Researcher: The target is inhibitor of vertebrate lysozyme (Ivy), from an unclassified Hyphomicrobiales bacterium: MRRKFNMLLMAALGTAAFGLSVPSSASAQQPHQAFHDSYELTPVLVHDHVHSDPDGIWPQQTLNPPSGLGGSIYIARLNTPAGQWILSELVGAGCGLNGVCGFRLMFRKPDGTLVEKTEGDALVGATAYLTRDFKTLITDNNGPVQSPID

The starting minibinder is: MSREEIMELLKDFYEAITEKDAEAIDEYYDILHDQVMHGASLSSLPGMEEVRSLIGEELEKALEAGPSEEREKSFAAAKELLLHVAAMYIYETR

The two are predicted to dock like this:
Amino acid sequence: MRRKFNMLLMAALGTAAFGLSVPSSASAQQPHQAFHDSYELTPVLVHDHVHSDPDGIWPQQTLNPPSGLGGSIYIARLNTPAGQWILSELVGAGCGLNGVCGFRLMFRKPDGTLVEKTEGDALVGATAYLTRDFKTLITDNNGPVQSPID
Amino acid sequence: MSREEIMELLKDFYEAITEKDAEAIDEYYDILHDQVMHGASLSSLPGMEEVRSLIGEELEKALEAGPSEEREKSFAAAKELLLHVAAMYIYETR
């Protein structure tokens, strides 16, 4: 790369002084203390750099960015007698530099039908909490954020 | 580099691409490249060498191209790849 920038005024290998650091810690805002009777959903990487979503949750155009890299999908699943809850988080287009990415909470009925229950943005991989009455999802987006489930 | 320094690098690199500052882009790319190859945290992340390589390819295309829709797409692609790096890094260092 560097040699192909021959139209650039090459500042030699001068290291940019990048001493500005602004750490952000959310550990003081751990929501599990407030929601310990909820189901815990901790998304983990399931599909790395894919161009189609096997669960059918994310649109194909979202997974086919101009870069060609695809999206990485993090999933937590909760099986209930009524069906499967799926929390899906997408790393790709739509993330911020702070690691906050889009999520969709889906419910798969026994006949295979997917129903969207809620959506939003959350810190990827952070534990979310689904209340036992299935009416609220609590996610971490610089602190707890409640999303109603209708 | 510390976690805070890596995050600031990614922010500054993203901003440099947004501003199309070719000298800053070259400097920040070299730092990222070194961190992916030799840095304690970035070098161990899965797929990071591939993501770094794609960033380099898109920036090379953009900086050697004249004004065009394709040039703008290449800058946008490089920025999206940096967002991917940031999310991977934050997840793996949580």
């Amino acid at each position: 790369m560097r040699r192909k920038f021959n139209m650039l005024l090459m500042a030699a290998l001068g290291t940019a002084a990048f001493g500005l650091s602004v750490p952000s810690s959310a550990s003081a805002q751990q929501p599990h203390q407030a929601f310990h009777d909820s189901y815990e959903l901790t998304p983990v990487l399931v599909h790395d750099h894919v161009h189609s979503d096997p669960d059918g949750i994310w649109p194909q155009q979202t997974l086919n960015p101009p870069s060609g890299l695809g999206g990485s999908i993090y999933i937590a699943r909760l099986n209930t007698p009524a069906g499967q809850w799926i929390l899906s988080e997408l790393v790709g287009a739509g993330c911020g530099l702070n690691g906050v990415c889009g999520f969709r909470l889906m419910f798969r009925k026994p006949d295979g039908t997917l129903v969207e229950k809620t959506e939003g943005d959350a810190l990827v991989g952070a534990t979310a909490y689904l209340t036992r009455d299935f009416k609220t999802l609590i996610t971490d987006n610089n602190g707890p954020v409640q999303s109603p489930i209708d | 580099m510390s976690r805070e320094e890596i995050m600031e690098l990614l922010k500054d690199f993203y901003e440099a691409i947004t501003e199309k500052d070719a000298e800053a882009i070259d400097e920040y790319y070299d730092i990222l490249h070194d961190q992916v190859m030799h840095g304690a945290s970035l070098s161990s992340l899965p797929g990071m060498e591939e993501v770094r390589s794609l960033i380099g390819e898109e920036l090379e295309k953009a900086l050697e191209a004249g004004p065009s829709e394709e040039r703008e797409k290449s800058f946008a692609a490089a920025k999206e790849l940096l967002l991917h790096v940031a999310a991977m890094y934050i997840y793996e260092t949580r």

Where do they meet?

Modeller: The binder's fourth helix runs across target strand residues, including His49, Tyr74 and Val91, and the loops bearing Leu69 and Leu97. Its third helix also reaches Leu69, and its first reaches Leu97. All structures and binding effects here are computed, not measured.

Researcher: In the binder, Ala87 rests on the target's Val91 and Cys95, and Tyr91 on Tyr74, Val124 and Gly125. What does Ala87→Gly + Tyr91→Gln do?

Modeller: Predicted binding is far weaker, with no reliable pose. Both mutations remove packing surface, and glycine may loosen the helix.

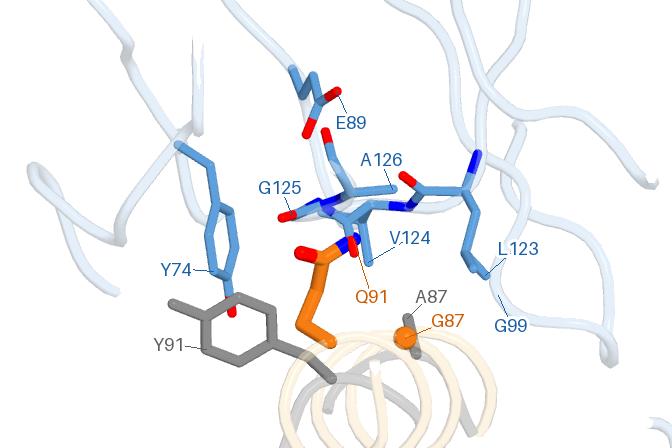
Ala87→Gly + Tyr91→Gln on the earlier pose near Tyr74 and Val124, with old side chains gray, new ones orange and target residues blue. In every panel, a dashed line is a polar contact in that particular model; the description keeps to bonds found in a majority of the models.

Researcher: And Ala22→Ser + Tyr91→Lys? Ala22 has no lasting target contact.

Modeller: This candidate is far inferior by the score, and its placement is uncertain. Lysine probably substitutes poorly for a ring on that largely nonpolar patch.

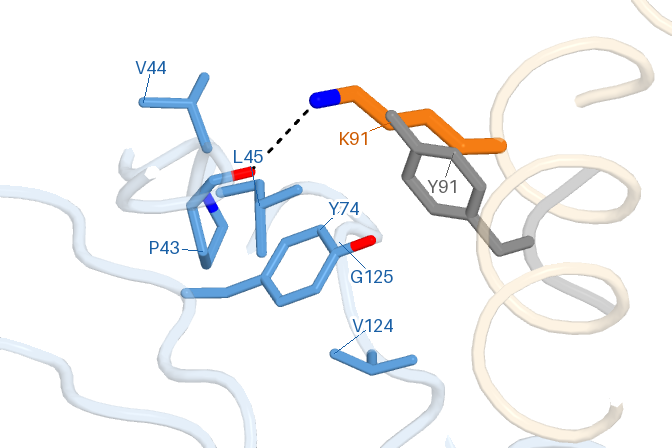
Tyr91→Lys near the target's Tyr74, Val124 and Gly125.

Researcher: What about Lys20→Gly + Leu83→Asn? Lys20 is in a loop without steady contact; Leu83 lies against the target's Gly96 and Leu97.

Modeller: It is predicted to bind more tightly and becomes the working design. The pose shifts, and Asn83 keeps those contacts while hydrogen-bonding to the target's Cys95 backbone. An amide plausibly suits exposed loop backbone, though Gly20 may contribute too.

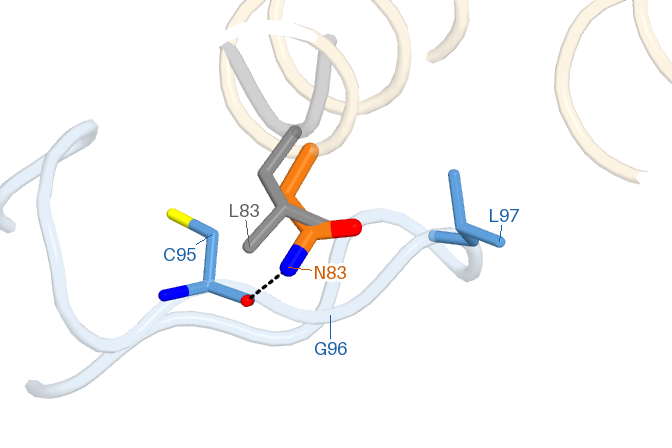
Leu83→Asn beside the target's Cys95, Gly96 and Leu97.

Researcher: Leu82 only grazes the target's Leu97. How does Leu82→Ile + Tyr91→Leu fare?

Modeller: It is predicted to bind far worse, without a dependable pose. Leucine is hydrophobic but may not replace tyrosine's broad, flat face.

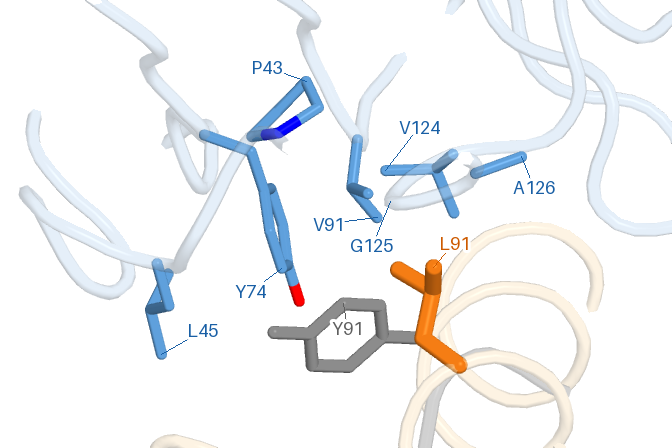
Tyr91→Leu on the earlier pose, near the target's Tyr74 and Val124.

Researcher: Asn83→Leu + Met88→Glu? Asn83 bonds to the Cys95 backbone, and Met88 brushes the target's His49 and Val91.

Modeller: Predicted binding is much weaker, and no clear pose emerges. Leucine cannot make that side-chain bond, but the starting design docks with Leu83, so this explains only part.

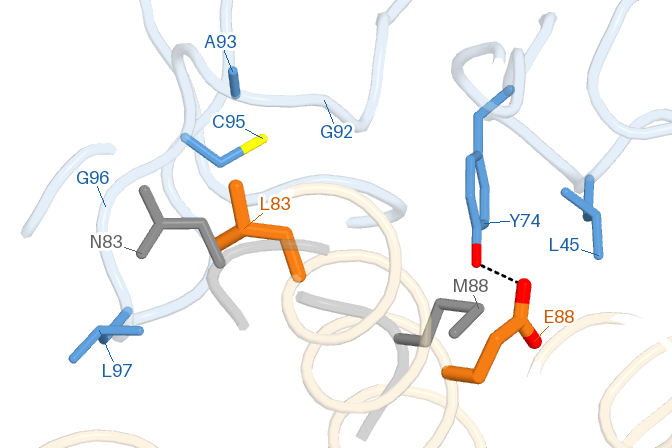
Asn83→Leu + Met88→Glu with the target's Tyr74, Cys95 and Leu97.

Researcher: His84 hydrogen-bonds to the target's His49 and touches Leu69 and Val91. What of Leu82→Ile + His84→Met?

Modeller: It is far inferior by the score. In a shifted pose, Ile82 still skims Leu97, while Met84 touches Leu69 and Gly92 without a hydrogen bond. The binder's Ala87 also leaves Val91. Position 84 may need polarity as well as bulk.

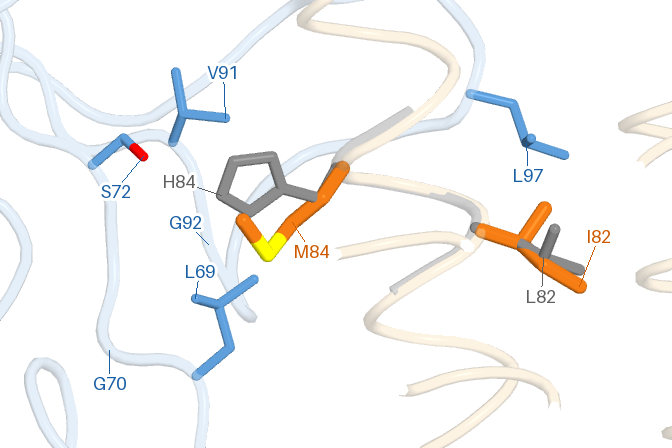
Leu82→Ile + His84→Met near the target's Leu69, Gly92 and Leu97, with the old binder laid onto the new pose.

Researcher: Leu54, on the third helix, meets the target's Leu69. Suppose Leu54→Phe + Tyr91→Phe?

Modeller: It is predicted to bind far more weakly, with no settled pose. Either tyrosine's hydroxyl matters or Phe54 crowds its surroundings; the pair cannot tell us which.

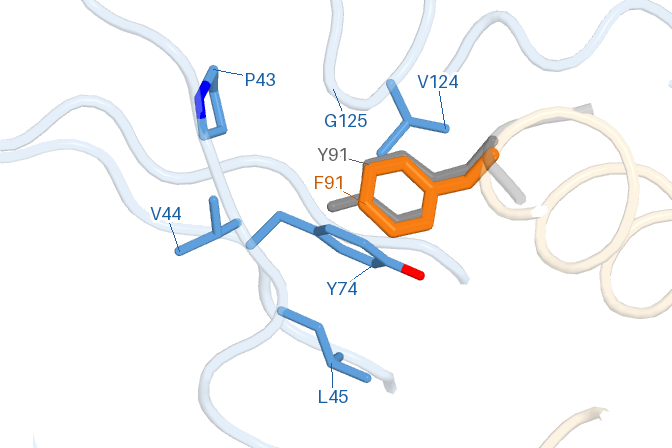
Tyr91→Phe on the earlier pose, by the target's Tyr74 and Val124.

Researcher: Glu80→Ser + Leu82→Ala? Glu80 leans on the target's Ala93, and Leu82 is marginal to the interface.

Modeller: Predicted binding is much weaker, and docking is uncertain. The shorter side chains may lose both target contact and packing within the binder.

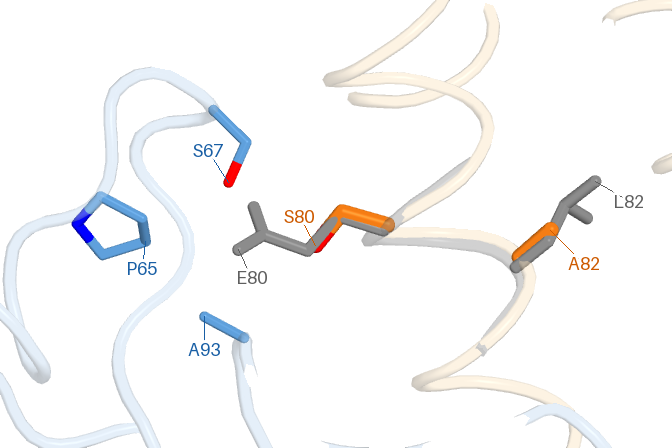
Glu80→Ser + Leu82→Ala on the earlier pose, near the target's Ser67 and Ala93.

Researcher: Glu50 and Leu81 both touch the target's Leu69, and Leu81 also meets Ser67. How is Glu50→Ala + Leu81→Ile?

Modeller: Far inferior by the score. Ile81 keeps both neighbors, but Ala50 loses contact, the pose moves, and His84 no longer bonds to His49. The grip around Leu69 may depend on side-chain reach and shape.

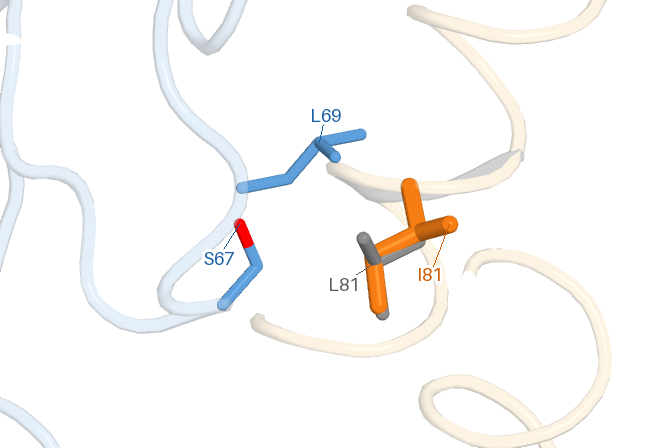
Leu81→Ile by the target's Ser67 and Leu69, with the old binder laid onto the new pose.

Researcher: His84→Ile + Arg94→Leu? That replaces His49's partner and a terminal residue that just reaches the target's Gly125.

Modeller: It is predicted to bind much worse and has no trustworthy pose. Like methionine, isoleucine lacks histidine's hydrogen-bonding ring, a likely cost.

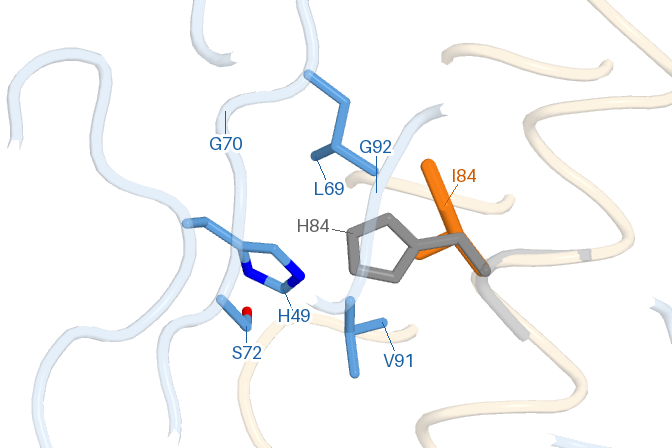
His84→Ile on the earlier pose, among the target's His49, Leu69 and Val91.

Researcher: What about Leu54→Phe + Ala87→Asn, at contacts with the target's Leu69 and Val91?

Modeller: Predicted binding is far weaker, with placement unresolved. Asparagine may be too large and polar against Val91, although Phe54 is also suspect.

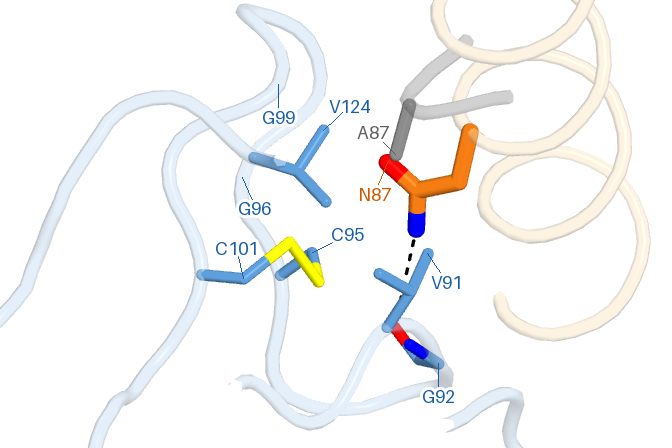
Ala87→Asn near the target's Val91, Cys95 and Cys101.

Researcher: And Ala87→Leu + Tyr91→Phe, at the contacts with Val91 and Tyr74?

Modeller: This is far inferior by the score, again lacking a firm pose. Leucine may overfill alanine's space, but the missing hydroxyl is an alternative explanation.

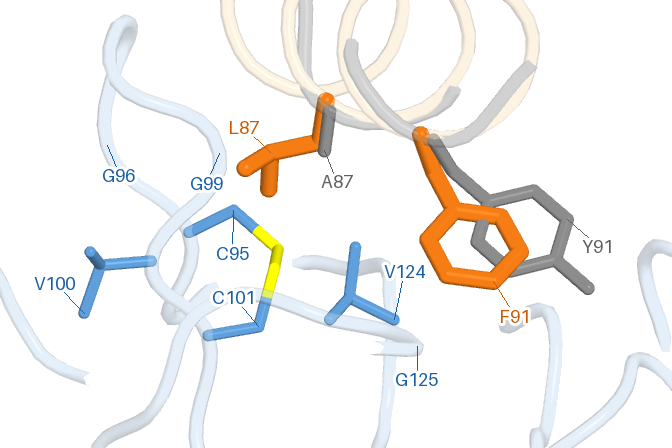
Ala87→Leu + Tyr91→Phe on the earlier pose, near the target's Cys95, Cys101 and Val124.

Researcher: Lys11 lightly touches the target's Leu97, and Arg52 has no stable contact. What does Lys11→Glu + Arg52→Ser give?

Modeller: Predicted binding is stronger, so this is now the working design. Glu11 and Ser52 engage no more than their predecessors, leaving the gain unexplained by contacts. Reduced positive charge might suit this acidic target.

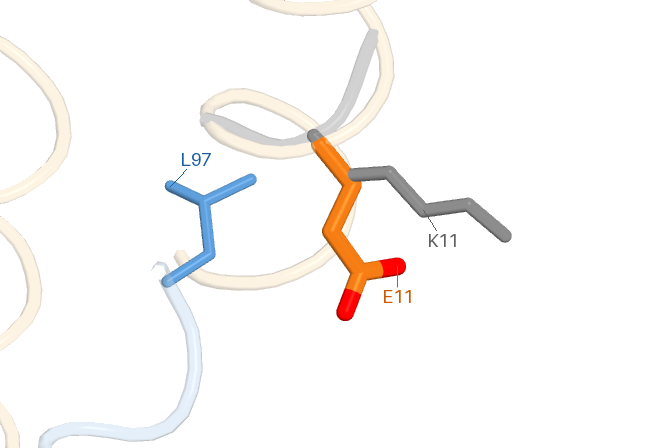
Lys11→Glu near the target's Leu97.

Researcher: Asn83→Met + Ala86→Val? Asn83 holds the Cys95 backbone, and Ala86 sits against the target's Leu97.

Modeller: It is predicted to bind far more weakly, with no credible pose. Methionine gives up the amide, and branched valine may crowd Leu97 or strain the helix.

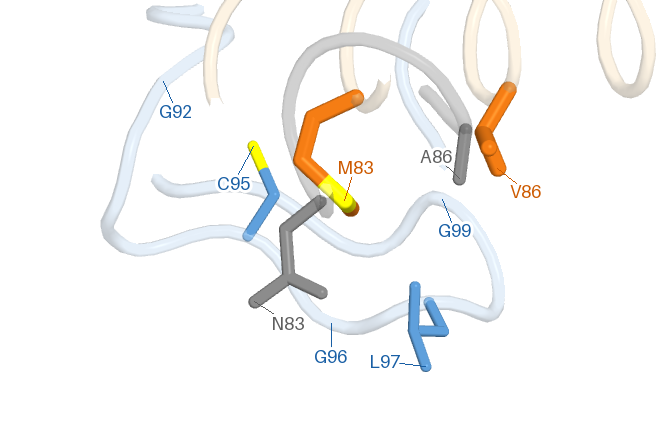
Asn83→Met + Ala86→Val beside the target's Cys95, Gly96 and Leu97.

Researcher: What about Ala87→His + Tyr91→Trp, facing the target's Val91 and Tyr74 respectively?

Modeller: It is predicted to bind much worse, and the pose is undetermined. Two larger side chains, a helical turn apart, could hold the helix off the surface.

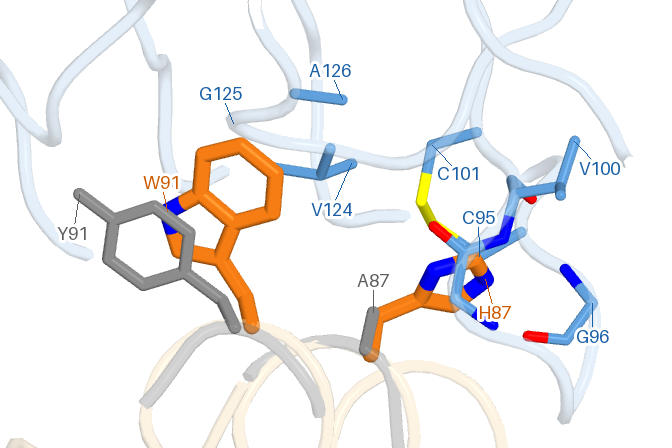
Ala87→His + Tyr91→Trp on the earlier pose, near the target's Cys95, Cys101 and Val124.

Researcher: Val85 makes no steady contact, while Met88 now rests on the target's His49. How does Val85→Leu + Met88→Glu fare?

Modeller: It is superior by the score and becomes the working design. Leu85 stays off the target, but Glu88 hydrogen-bonds to His49 and Ser72. The pose shifts, and the binder's Glu50 replaces His84 as a partner for His49. These bonds seem to outweigh repulsion from the target's nearby Asp48. Glu88 fares badly in the earlier candidate with Leu83, so its value probably depends on context.

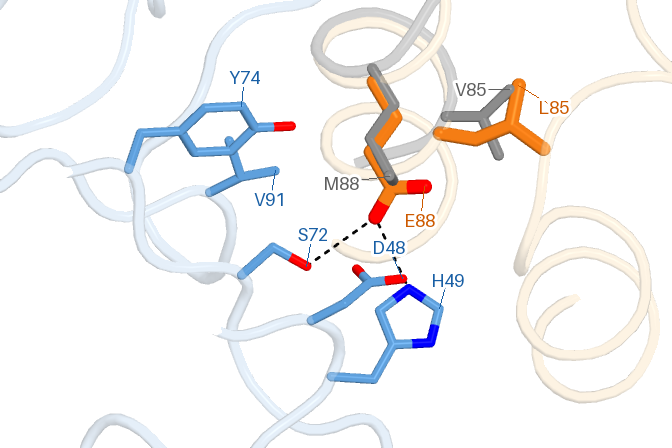
Val85→Leu + Met88→Glu near the target's Asp48, His49 and Ser72, with the old binder laid onto the new pose.

Researcher: Tyr29→Met + Glu88→Leu? Tyr29 has no regular contact; Glu88 has those two bonds and lies near Asp48.

Modeller: Predicted binding is far weaker. Met29 makes no lasting contact, and Leu88 settles on Val91 in an altered pose. Glu50 loses its His49 bond, Leu81 leaves Ser67, and Ala87 leaves Val91. Removing the like charge apparently cannot repay the lost polar network, though Met29 may share responsibility.

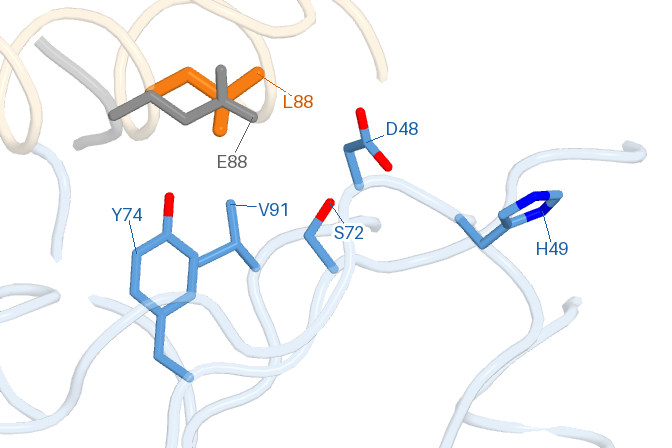
Glu88→Leu among the target's Asp48, His49, Ser72 and Val91.

Researcher: Which design is best overall?

Modeller: The one carrying Lys11→Glu + Lys20→Gly + Arg52→Ser + Leu83→Asn + Val85→Leu + Met88→Glu. It is predicted to bind far better than the start, with a confidently modelled interface: MSREEIMELLEDFYEAITEGDAEAIDEYYDILHDQVMHGASLSSLPGMEEVSSLIGEELEKALEAGPSEEREKSFAAAKELLNHLAAEYIYETR

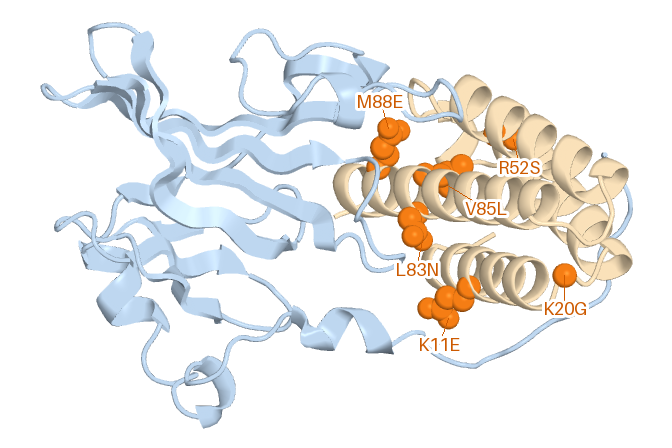
The final complex, with the target pale blue, the binder pale orange and side chains differing from the start as orange spheres.

Researcher: What does this target want from a binder?

Modeller: The predictions favor hydrophobic packing joined to well-placed hydrogen bonds, though paired mutations leave individual contributions uncertain. The binder's Val51, Leu54 and Leu81 surround the target's Leu69, while Tyr14 and Ala86 meet Leu97. Small Ala87 fits against Val91, and Tyr91 covers Tyr74, Val124 and Gly125.

On the polar side, they favor Asn83 for the Cys95 backbone, Glu50 and Glu88 for His49, and Glu88 and His84 for Ser72. They disfavor enlarging Ala86 or Ala87, replacing Tyr91 even with another aromatic, and trading the hydrogen-bonding groups at 83, 84 and 88 for hydrophobic ones.